# Side-chain swaps in an antibody Fv modelled against a YolD-like protein

The target, a YolD-like family protein from *Staphylococcus cohnii* or possibly one domain of it, has the sequence: MERPILSEDQLNELNDTLVYKMFHDPSLTVSYYKDGYIENVEGIIHKVGDLEECLYIHVEDELRKISLMDIVDIK

The starting binder is an antibody Fv with heavy-chain and light-chain variable domains: VH: QVQLQESGGGLVNLGGSMTLSCVASGFTFSDHLMSWVRQTPEKTLELVAAINKDGKYKYYPDTLKGRVTISRDNAKKTLYLQMSSLNFEDTALYYCARDNGEILAMDYWGQGTTVTVSS VL: DIELTQSPPSLPVSLGDQVSISCRSSQSISKLFQNYVLHWYLQKPGQSPKLVIYKLSNRASGVPDRFSGSGSGTDFTLKISRVAAEDLGLYFCSQMSQIPLTFGSGTKLEIK

Here is the predicted structure of the unmutated complex.
Amino acid sequence: MERPILSEDQLNELNDTLVYKMFHDPSLTVSYYKDGYIENVEGIIHKVGDLEECLYIHVEDELRKISLMDIVDIK
Amino acid sequence: QVQLQESGGGLVNLGGSMTLSCVASGFTFSDHLMSWVRQTPEKTLELVAAINKDGKYKYYPDTLKGRVTISRDNAKKTLYLQMSSLNFEDTALYYCARDNGEILAMDYWGQGTTVTVSS
Amino acid sequence: DIELTQSPPSLPVSLGDQVSISCRSSQSISKLFQNYVLHWYLQKPGQSPKLVIYKLSNRASGVPDRFSGSGSGTDFTLKISRVAAEDLGLYFCSQMSQIPLTFGSGTKLEIK
């Protein structure tokens, strides 16, 4: 499939959800676009990277890096 | 009309403990994230603690972890801050603040309660 | 931690002036889904802070349209066209793009 294009309202909702999670509830499930597919990953927020605009999450014992541009949903 | 009223401040000895309270009115308290922010004598603002709507998740800066506790009683529309092992750097005006629902922007702040740590 | 340095620390003005207050971060502030999580507060003399601008450029409820916010990266600006007496006081920026939430060093807007 092609990369989903999110509306301004969807982007605002993702922003609000991510900030809430970072501050109060760091556990999350991220749905993101990768090579034609939507993948889900469950983990604990580590940080948001400044220069690359990426979300870093702990998945089991590994640190996973996900571009914010690839994220389509956060739960 | 939104109102937040802090209490419980005063003089406290070095190493002592105290509990601050904040009573809310004029809005649905349980719908809002709440925080404590302090303003030093130099007018610097610092986040002390924050708590989500149901009180399940709490946030503290690393420098304060282990000696501060935030809690809320939604039935009493009251926010609490417990502090222990107080030092001179804790002398400040402590505000209770509510989130505007848009990304932890604190739209209403109380009048504050002053904590003064002395030897 | 992201340090937010405001300039100038004190800004004398005449009523009706157009003014700009700068907030500079020690690190670039990332957009979170096209949004900068940068807010502005005003603390009038003898009062508690009040929200003026949230998420870079959105005016809080009851804030007149003479207030506007802008910026990117490390440089953010609050502009006030035609300063009024009720605009005087201490302005703070804040960021929530990275933990911990931090506040700026403050800018005092006062009459010349």

The site centres on a helical stretch of the target from L11 to H24, followed by the loop residue D25. It also takes in V48, G49, D50, E52, E53, L68, I71 and I74, and so mixes hydrophobic side chains with polar and acidic ones. Residues are numbered sequentially along each chain, without an antibody numbering scheme.

All structures here are computer models, and every effect on binding is predicted from them rather than measured. Each variant is built from and compared with the best design so far, called the parent sequence. The first parent is the starting Fv, which cannot be placed reliably on the target.

## Heavy-chain E102K and light-chain N35I

Swapping E102K in CDR-H3 together with N35I in CDR-L1 is predicted to be strongly beneficial. The Fv now adopts a defined pose, with light-chain I35 against target N12 and N15, and heavy-chain K102 just reaching target D16. Reversing the charge plausibly removes a repulsion from this acidic surface, while isoleucine supplies a nonpolar side chain to lay along the helix. Their separate shares are unknown, and both swaps enter the parent sequence.

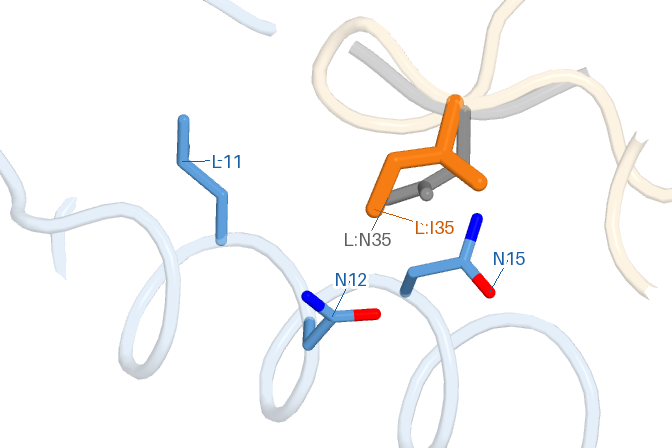
Light-chain N35I near target L11, N12 and N15, with the old side chain in gray, the new one in orange and target residues in blue. Only one of the repeated predictions is pictured each time, with dashes for its possible hydrogen bonds; the text counts only contacts that most of the models share.

## Light-chain F33L and I99Y

The variant combining F33L in CDR-L1 with I99Y in CDR-L3 ranks far worse, and its placement becomes uncertain. In the parent, light-chain F33 sits among target L11, L14, N15, L18, L68, I71 and I74, while light-chain I99 meets target M22 and F23. Leucine may underfill the first, largely hydrophobic pocket, and tyrosine may crowd the second patch. Either could be responsible, and neither is kept.

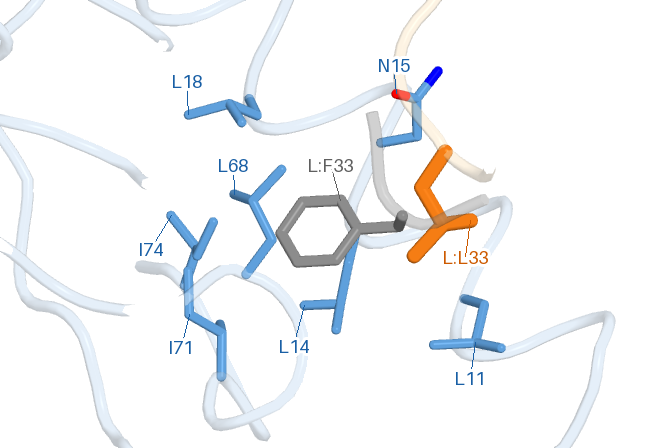
Light-chain F33L among target L11, L14, N15, L18, L68, I71 and I74.

## Light-chain L32I

The predicted effect of L32I in CDR-L1 is strongly negative. Light-chain L32 hydrogen-bonds through its backbone to target N15 and rests its side chain on target L18 and V48, whereas the variant has no dependable pose. Isoleucine is the same size but branches closer to the backbone, which may fit poorly in this parent's arrangement of loops. The parent sequence is unchanged.

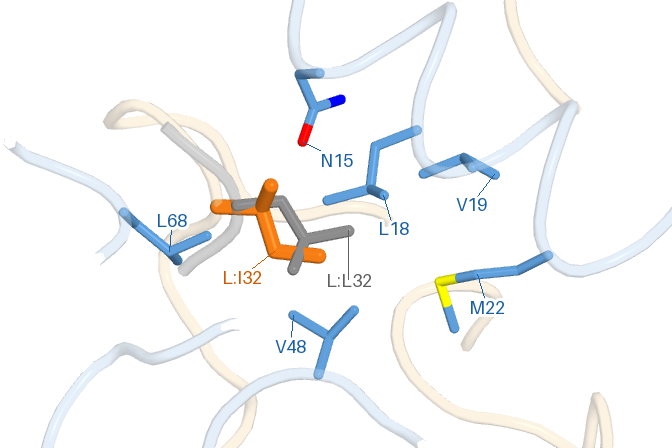
Light-chain L32I beside target N15, L18, V19, M22, V48 and L68.

## Heavy-chain I51L and light-chain S97G

Together, I51L in CDR-H2 and S97G in CDR-L3 are predicted to be highly deleterious, leaving the complex poorly defined. Heavy-chain I51 only grazes target H24, as light-chain S97 does target M22, so these contacts do not explain the loss. One or both residues may help shape their loops, and both stay as they were.

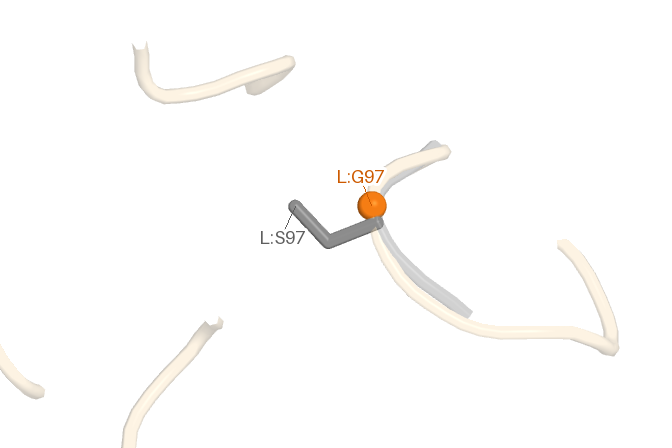
Light-chain S97G, with no target residue close enough to be drawn.

## Heavy-chain Y57I

With Y57I in CDR-H2, the design ranks worse. Heavy-chain Y57 lies against target H24 and D25 and forms a hydrogen bond to D25. Isoleucine keeps both neighbours but has no side-chain group that can make the bond. That loss, perhaps with the loss of the flat ring, is a likely cause, and tyrosine is retained.

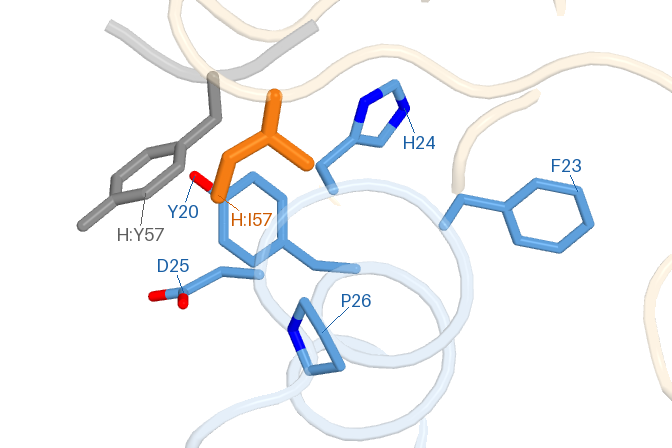
Heavy-chain Y57I near target Y20, F23, H24, D25 and P26.

## Heavy-chain Y57D and light-chain F33T

Pairing Y57D in CDR-H2 with F33T in CDR-L1 has a large negative predicted effect, and no trustworthy pose emerges. Aspartate at heavy-chain 57 would put a negative charge beside target D25, the tyrosine's hydrogen-bond partner. Threonine at light-chain 33 would leave much of the hydrophobic pocket empty. Both are plausible liabilities that this variant cannot separate, and it is discarded.

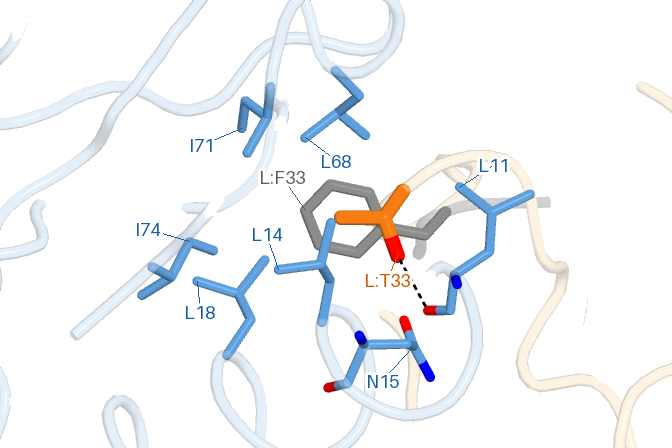
Light-chain F33T among target L11, L14, N15, L18, L68, I71 and I74.

## Heavy-chain G101K

G101K in CDR-H3 is predicted to be strongly deleterious. The glycine has no persistent contact with the target, yet replacing it leaves the Fv without a reliable placement. The loop may need a backbone conformation that glycine allows, or may lack room for lysine. Adding positive charge is evidently not enough against this acidic site, and glycine stays.

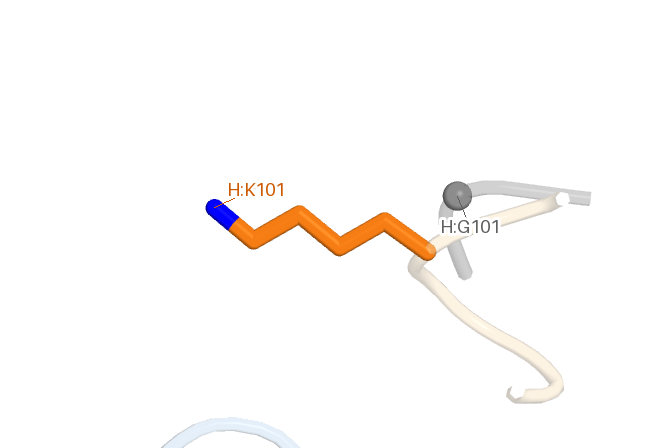
Heavy-chain G101K, with no target residue near enough to appear.

## Light-chain L32I and M96G

When L32I in CDR-L1 is combined with M96G in CDR-L3, the variant ranks better. Light-chain I32 preserves the backbone hydrogen bond to target N15 and contacts N15 and L18, though it no longer reaches V48. Light-chain M96 lay against target V19 and F23, which glycine only brushes. Meanwhile, heavy-chain K102 gains contact with target Y20, and heavy-chain I103 with target V19.

Because L32I alone ranks far worse in the same parent, M96G is what makes the difference. Removing the methionine may let the target helix settle closer to CDR-H3. Both swaps are carried forward.

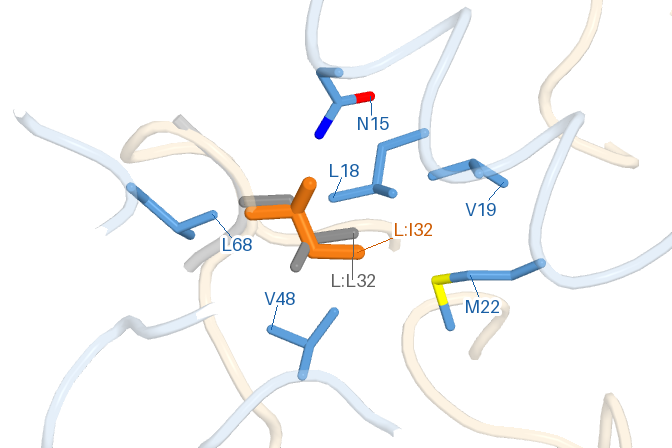
Light-chain L32I with target N15, L18, V19, M22, V48 and L68.

## Heavy-chain L33R and light-chain S28Y

The combination of L33R in CDR-H1 and S28Y in CDR-L1 ranks far worse, with no settled binding geometry. In the parent, heavy-chain L33 rests on target Y20, and light-chain S28 is at the fringe of target D50. Arginine replaces a compact hydrophobic contact with a long charged group, while tyrosine adds bulk at the rim. The loss cannot be assigned to either, and both are dropped.

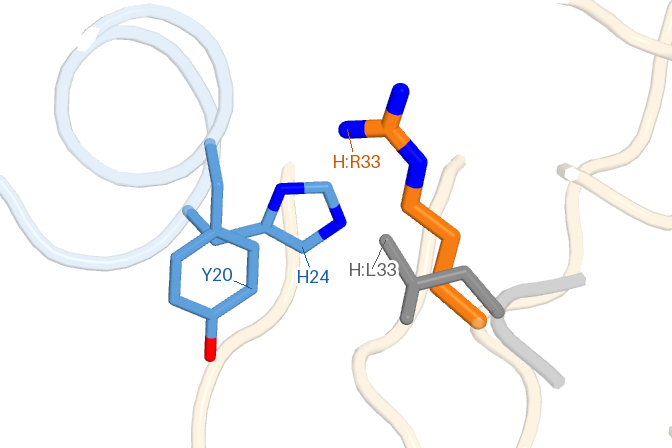
Heavy-chain L33R near target Y20 and H24, with the variant laid onto the earlier design's pose.

## Light-chain I32Y

For I32Y in CDR-L1, the predicted effect is strongly negative. The parent's isoleucine fits against target N15 and L18, with its backbone bonded to N15, but the tyrosine variant cannot be placed with confidence. A large ring with a polar tip probably suits this space less well than an aliphatic side chain. Isoleucine remains in the parent.

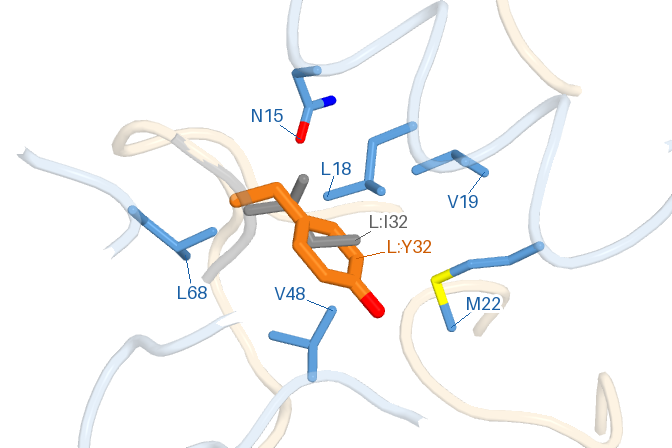
Light-chain I32Y beside target N15, L18, V19, M22, V48 and L68.

## Heavy-chain Y57I with light-chain I32 and G96 present

In the current parent, Y57I is predicted to be highly deleterious. Isoleucine again touches target H24 and D25 without the hydrogen bond to D25. This time the changes spread: heavy-chain N52 loses its hydrogen bond to target Y20, heavy-chain K102 loses contact with Y20, and heavy-chain I103 loses contact with target D16. The tyrosine may therefore help position the heavy chain along the helix, and it is kept.

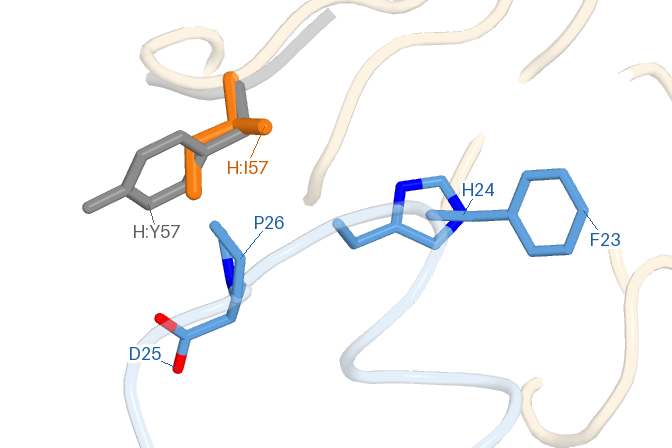
Heavy-chain Y57I near target F23, H24, D25 and P26, with the old binder laid onto the new pose.

## Heavy-chain N52A

The N52A variant, altered in CDR-H2, ranks far worse and lacks a well-defined pose. Heavy-chain N52 both touches target Y20 and hydrogen-bonds to it. Alanine is shorter and has no amide, so the result suggests that this polar contact matters, although the asparagine could also support its own loop. The swap is not adopted.

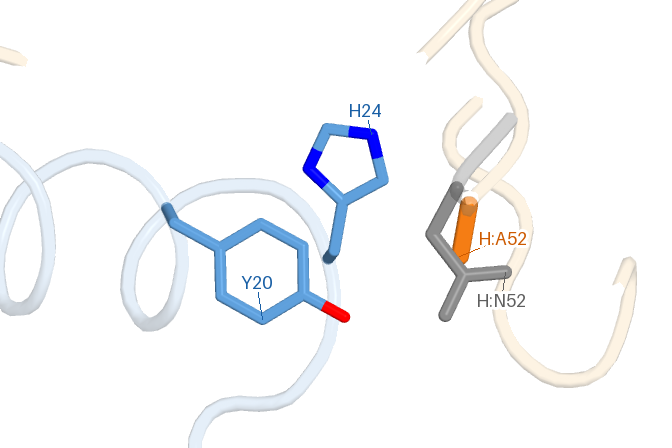
Heavy-chain N52A near target Y20 and H24, with the variant superimposed on the earlier design's pose.

## Heavy-chain Y57R and I103K

Introducing Y57R in CDR-H2 and I103K in CDR-H3 is predicted to be strongly deleterious, and the pose becomes unreliable. Each new positive charge has a potential acidic partner, since heavy-chain Y57 contacts target D25 and heavy-chain I103 contacts target D16. However, the swaps also remove a ring from target H24 and a branched hydrophobic group from target V19. Shape may matter more than charge at one or both positions, and the parent stands.

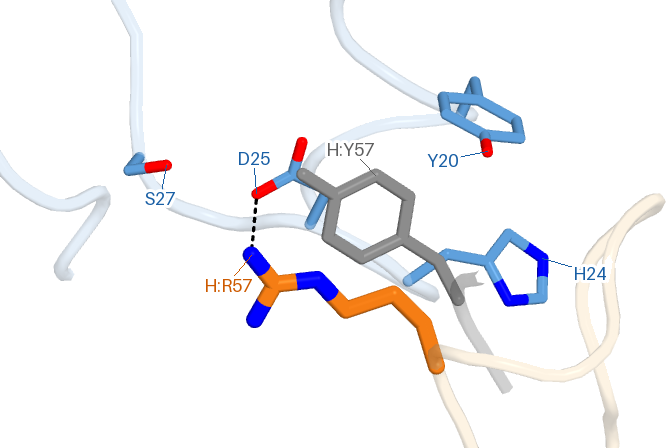
Heavy-chain Y57R near target Y20, H24, D25 and S27.

## Light-chain I35T

I35T in CDR-L1 has a large negative predicted effect. Light-chain I35 spans target N12 and N15, whereas threonine reaches only N15. Light-chain F33 picks up contact with N15, but light-chain I99 loses target M22. Threonine branches like isoleucine while being smaller and more polar, so the position appears to need nonpolar bulk even beside asparagines. Isoleucine is retained.

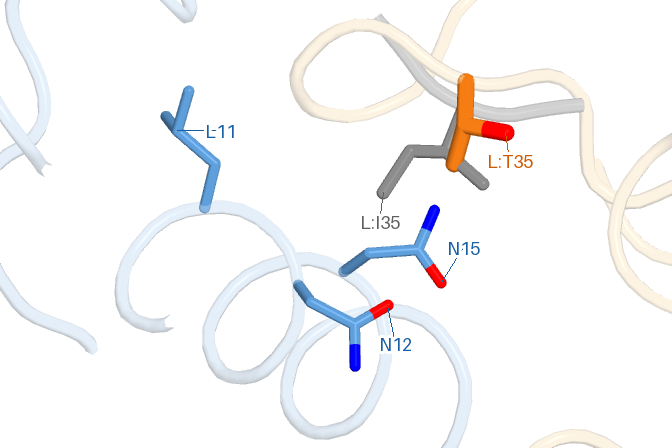
Light-chain I35T near target L11, N12 and N15.

## Light-chain S30I

The swap S30I in CDR-L1 is predicted to be beneficial. Serine donates a hydrogen bond to the backbone of target G49, and isoleucine replaces this with packing against target V48 and G49. Light-chain I32 also gains contact with target M22, while light-chain K31 loses its salt bridge to target E53. The added nonpolar contact seems to outweigh both polar losses, perhaps because water competes for such bonds at the rim. I30 joins the parent sequence.

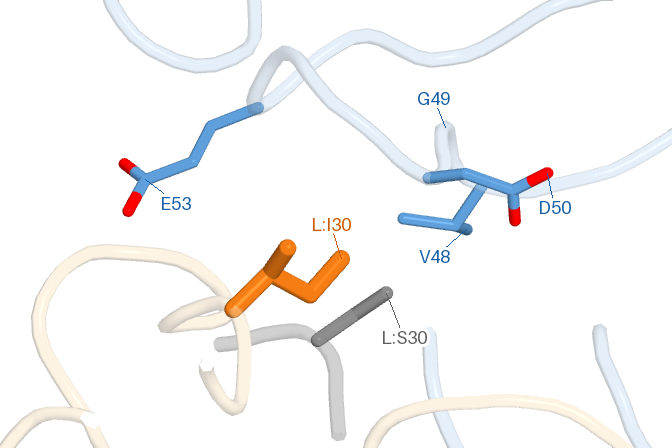
Light-chain S30I beside target V48, G49, D50 and E53.

## Light-chain I32L

Restoring leucine in CDR-L1 with I32L gives a variant that ranks better. The backbone hydrogen bond to target N15 and the contact with target L18 persist, while packing against N15 and M22 is lost. Nearby, light-chain I35 gains target L11, and light-chain V37 gains target V19. Leucine may let the whole loop lie better along the helix, consistent with the earlier loss from L32I alone. The swap is carried forward.

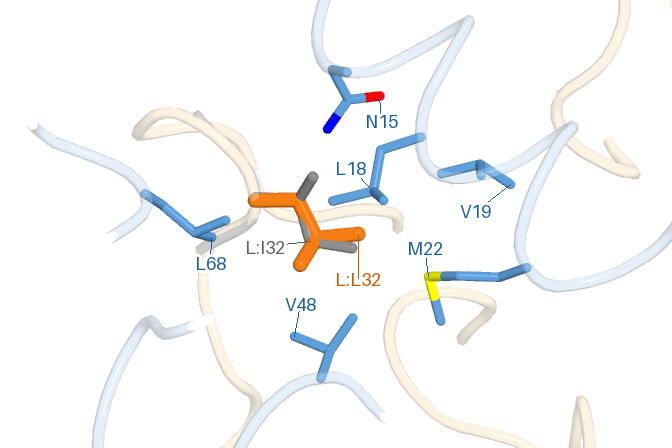
Light-chain I32L with target N15, L18, V19, M22, V48 and L68.

## Light-chain G96R

The predicted effect of G96R in CDR-L3 is strongly negative. Glycine makes only glancing contact with target V19 and F23, and with arginine the Fv has no convincing placement. A long charged side chain probably crowds these hydrophobic residues, which agrees with the apparent benefit of removing methionine here. Glycine is kept.

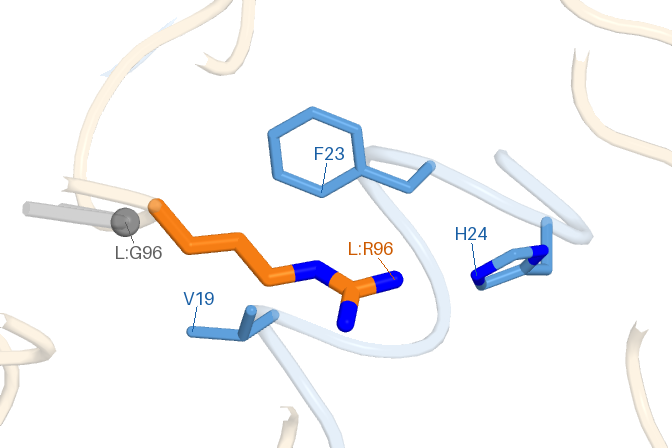
Light-chain G96R near target V19, F23 and H24.

## The resulting design

The best design overall is the parent sequence reached with I32L: VH: QVQLQESGGGLVNLGGSMTLSCVASGFTFSDHLMSWVRQTPEKTLELVAAINKDGKYKYYPDTLKGRVTISRDNAKKTLYLQMSSLNFEDTALYYCARDNGKILAMDYWGQGTTVTVSS VL: DIELTQSPPSLPVSLGDQVSISCRSSQSIIKLFQIYVLHWYLQKPGQSPKLVIYKLSNRASGVPDRFSGSGSGTDFTLKISRVAAEDLGLYFCSQGSQIPLTFGSGTKLEIK

It differs from the start by heavy-chain E102K and light-chain S30I, N35I and M96G. It ranks far better than the starting Fv, and its interface is predicted with confidence.

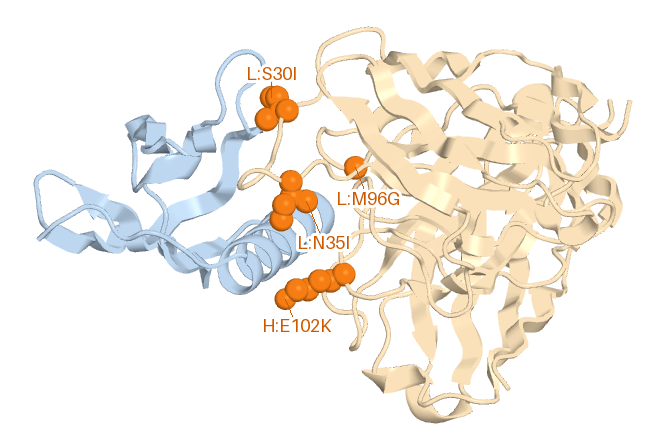
The final complex, with the target in pale blue, the binder in pale orange and the side chains that differ from the start as orange spheres.

## What the predictions favor against this target

The predictions favor a largely hydrophobic CDR-L1. In the final model, light-chain F33 fills the pocket formed by target L11, L14, L18, L68, I71 and I74, although it is never swapped alone. Leucine is preferred at light-chain 32, against target L18 and with its backbone bonded to N15. Isoleucine suits light-chain 35, over target L11, N12 and N15, and light-chain 30, which finally lies against target G49, D50 and E53.

Further along the helix, target V19, M22 and F23 are covered by light-chain V37, I99 and L101 and heavy-chain Y59, I103 and L104. Target Y20 meets heavy-chain L33 and takes a hydrogen bond from heavy-chain N52. Tyrosine is favored at heavy-chain 57, against target H24 and D25, even though its hydrogen bond is not seen in the final model. Positive charge is accommodated at heavy-chain K102 and light-chain K55, which form modelled salt bridges with target E13 and D16, respectively.

The predictions argue against long charged side chains in place of glycine at light-chain 96 or heavy-chain 101, a tyrosine at light-chain 32, a smaller polar residue at light-chain 35, and removal of the heavy-chain N52 amide. Overall, they favor close nonpolar packing along the helix, with room left beside target V19 and F23 and positive charge placed where it can reach the acidic residues without disturbing that fit.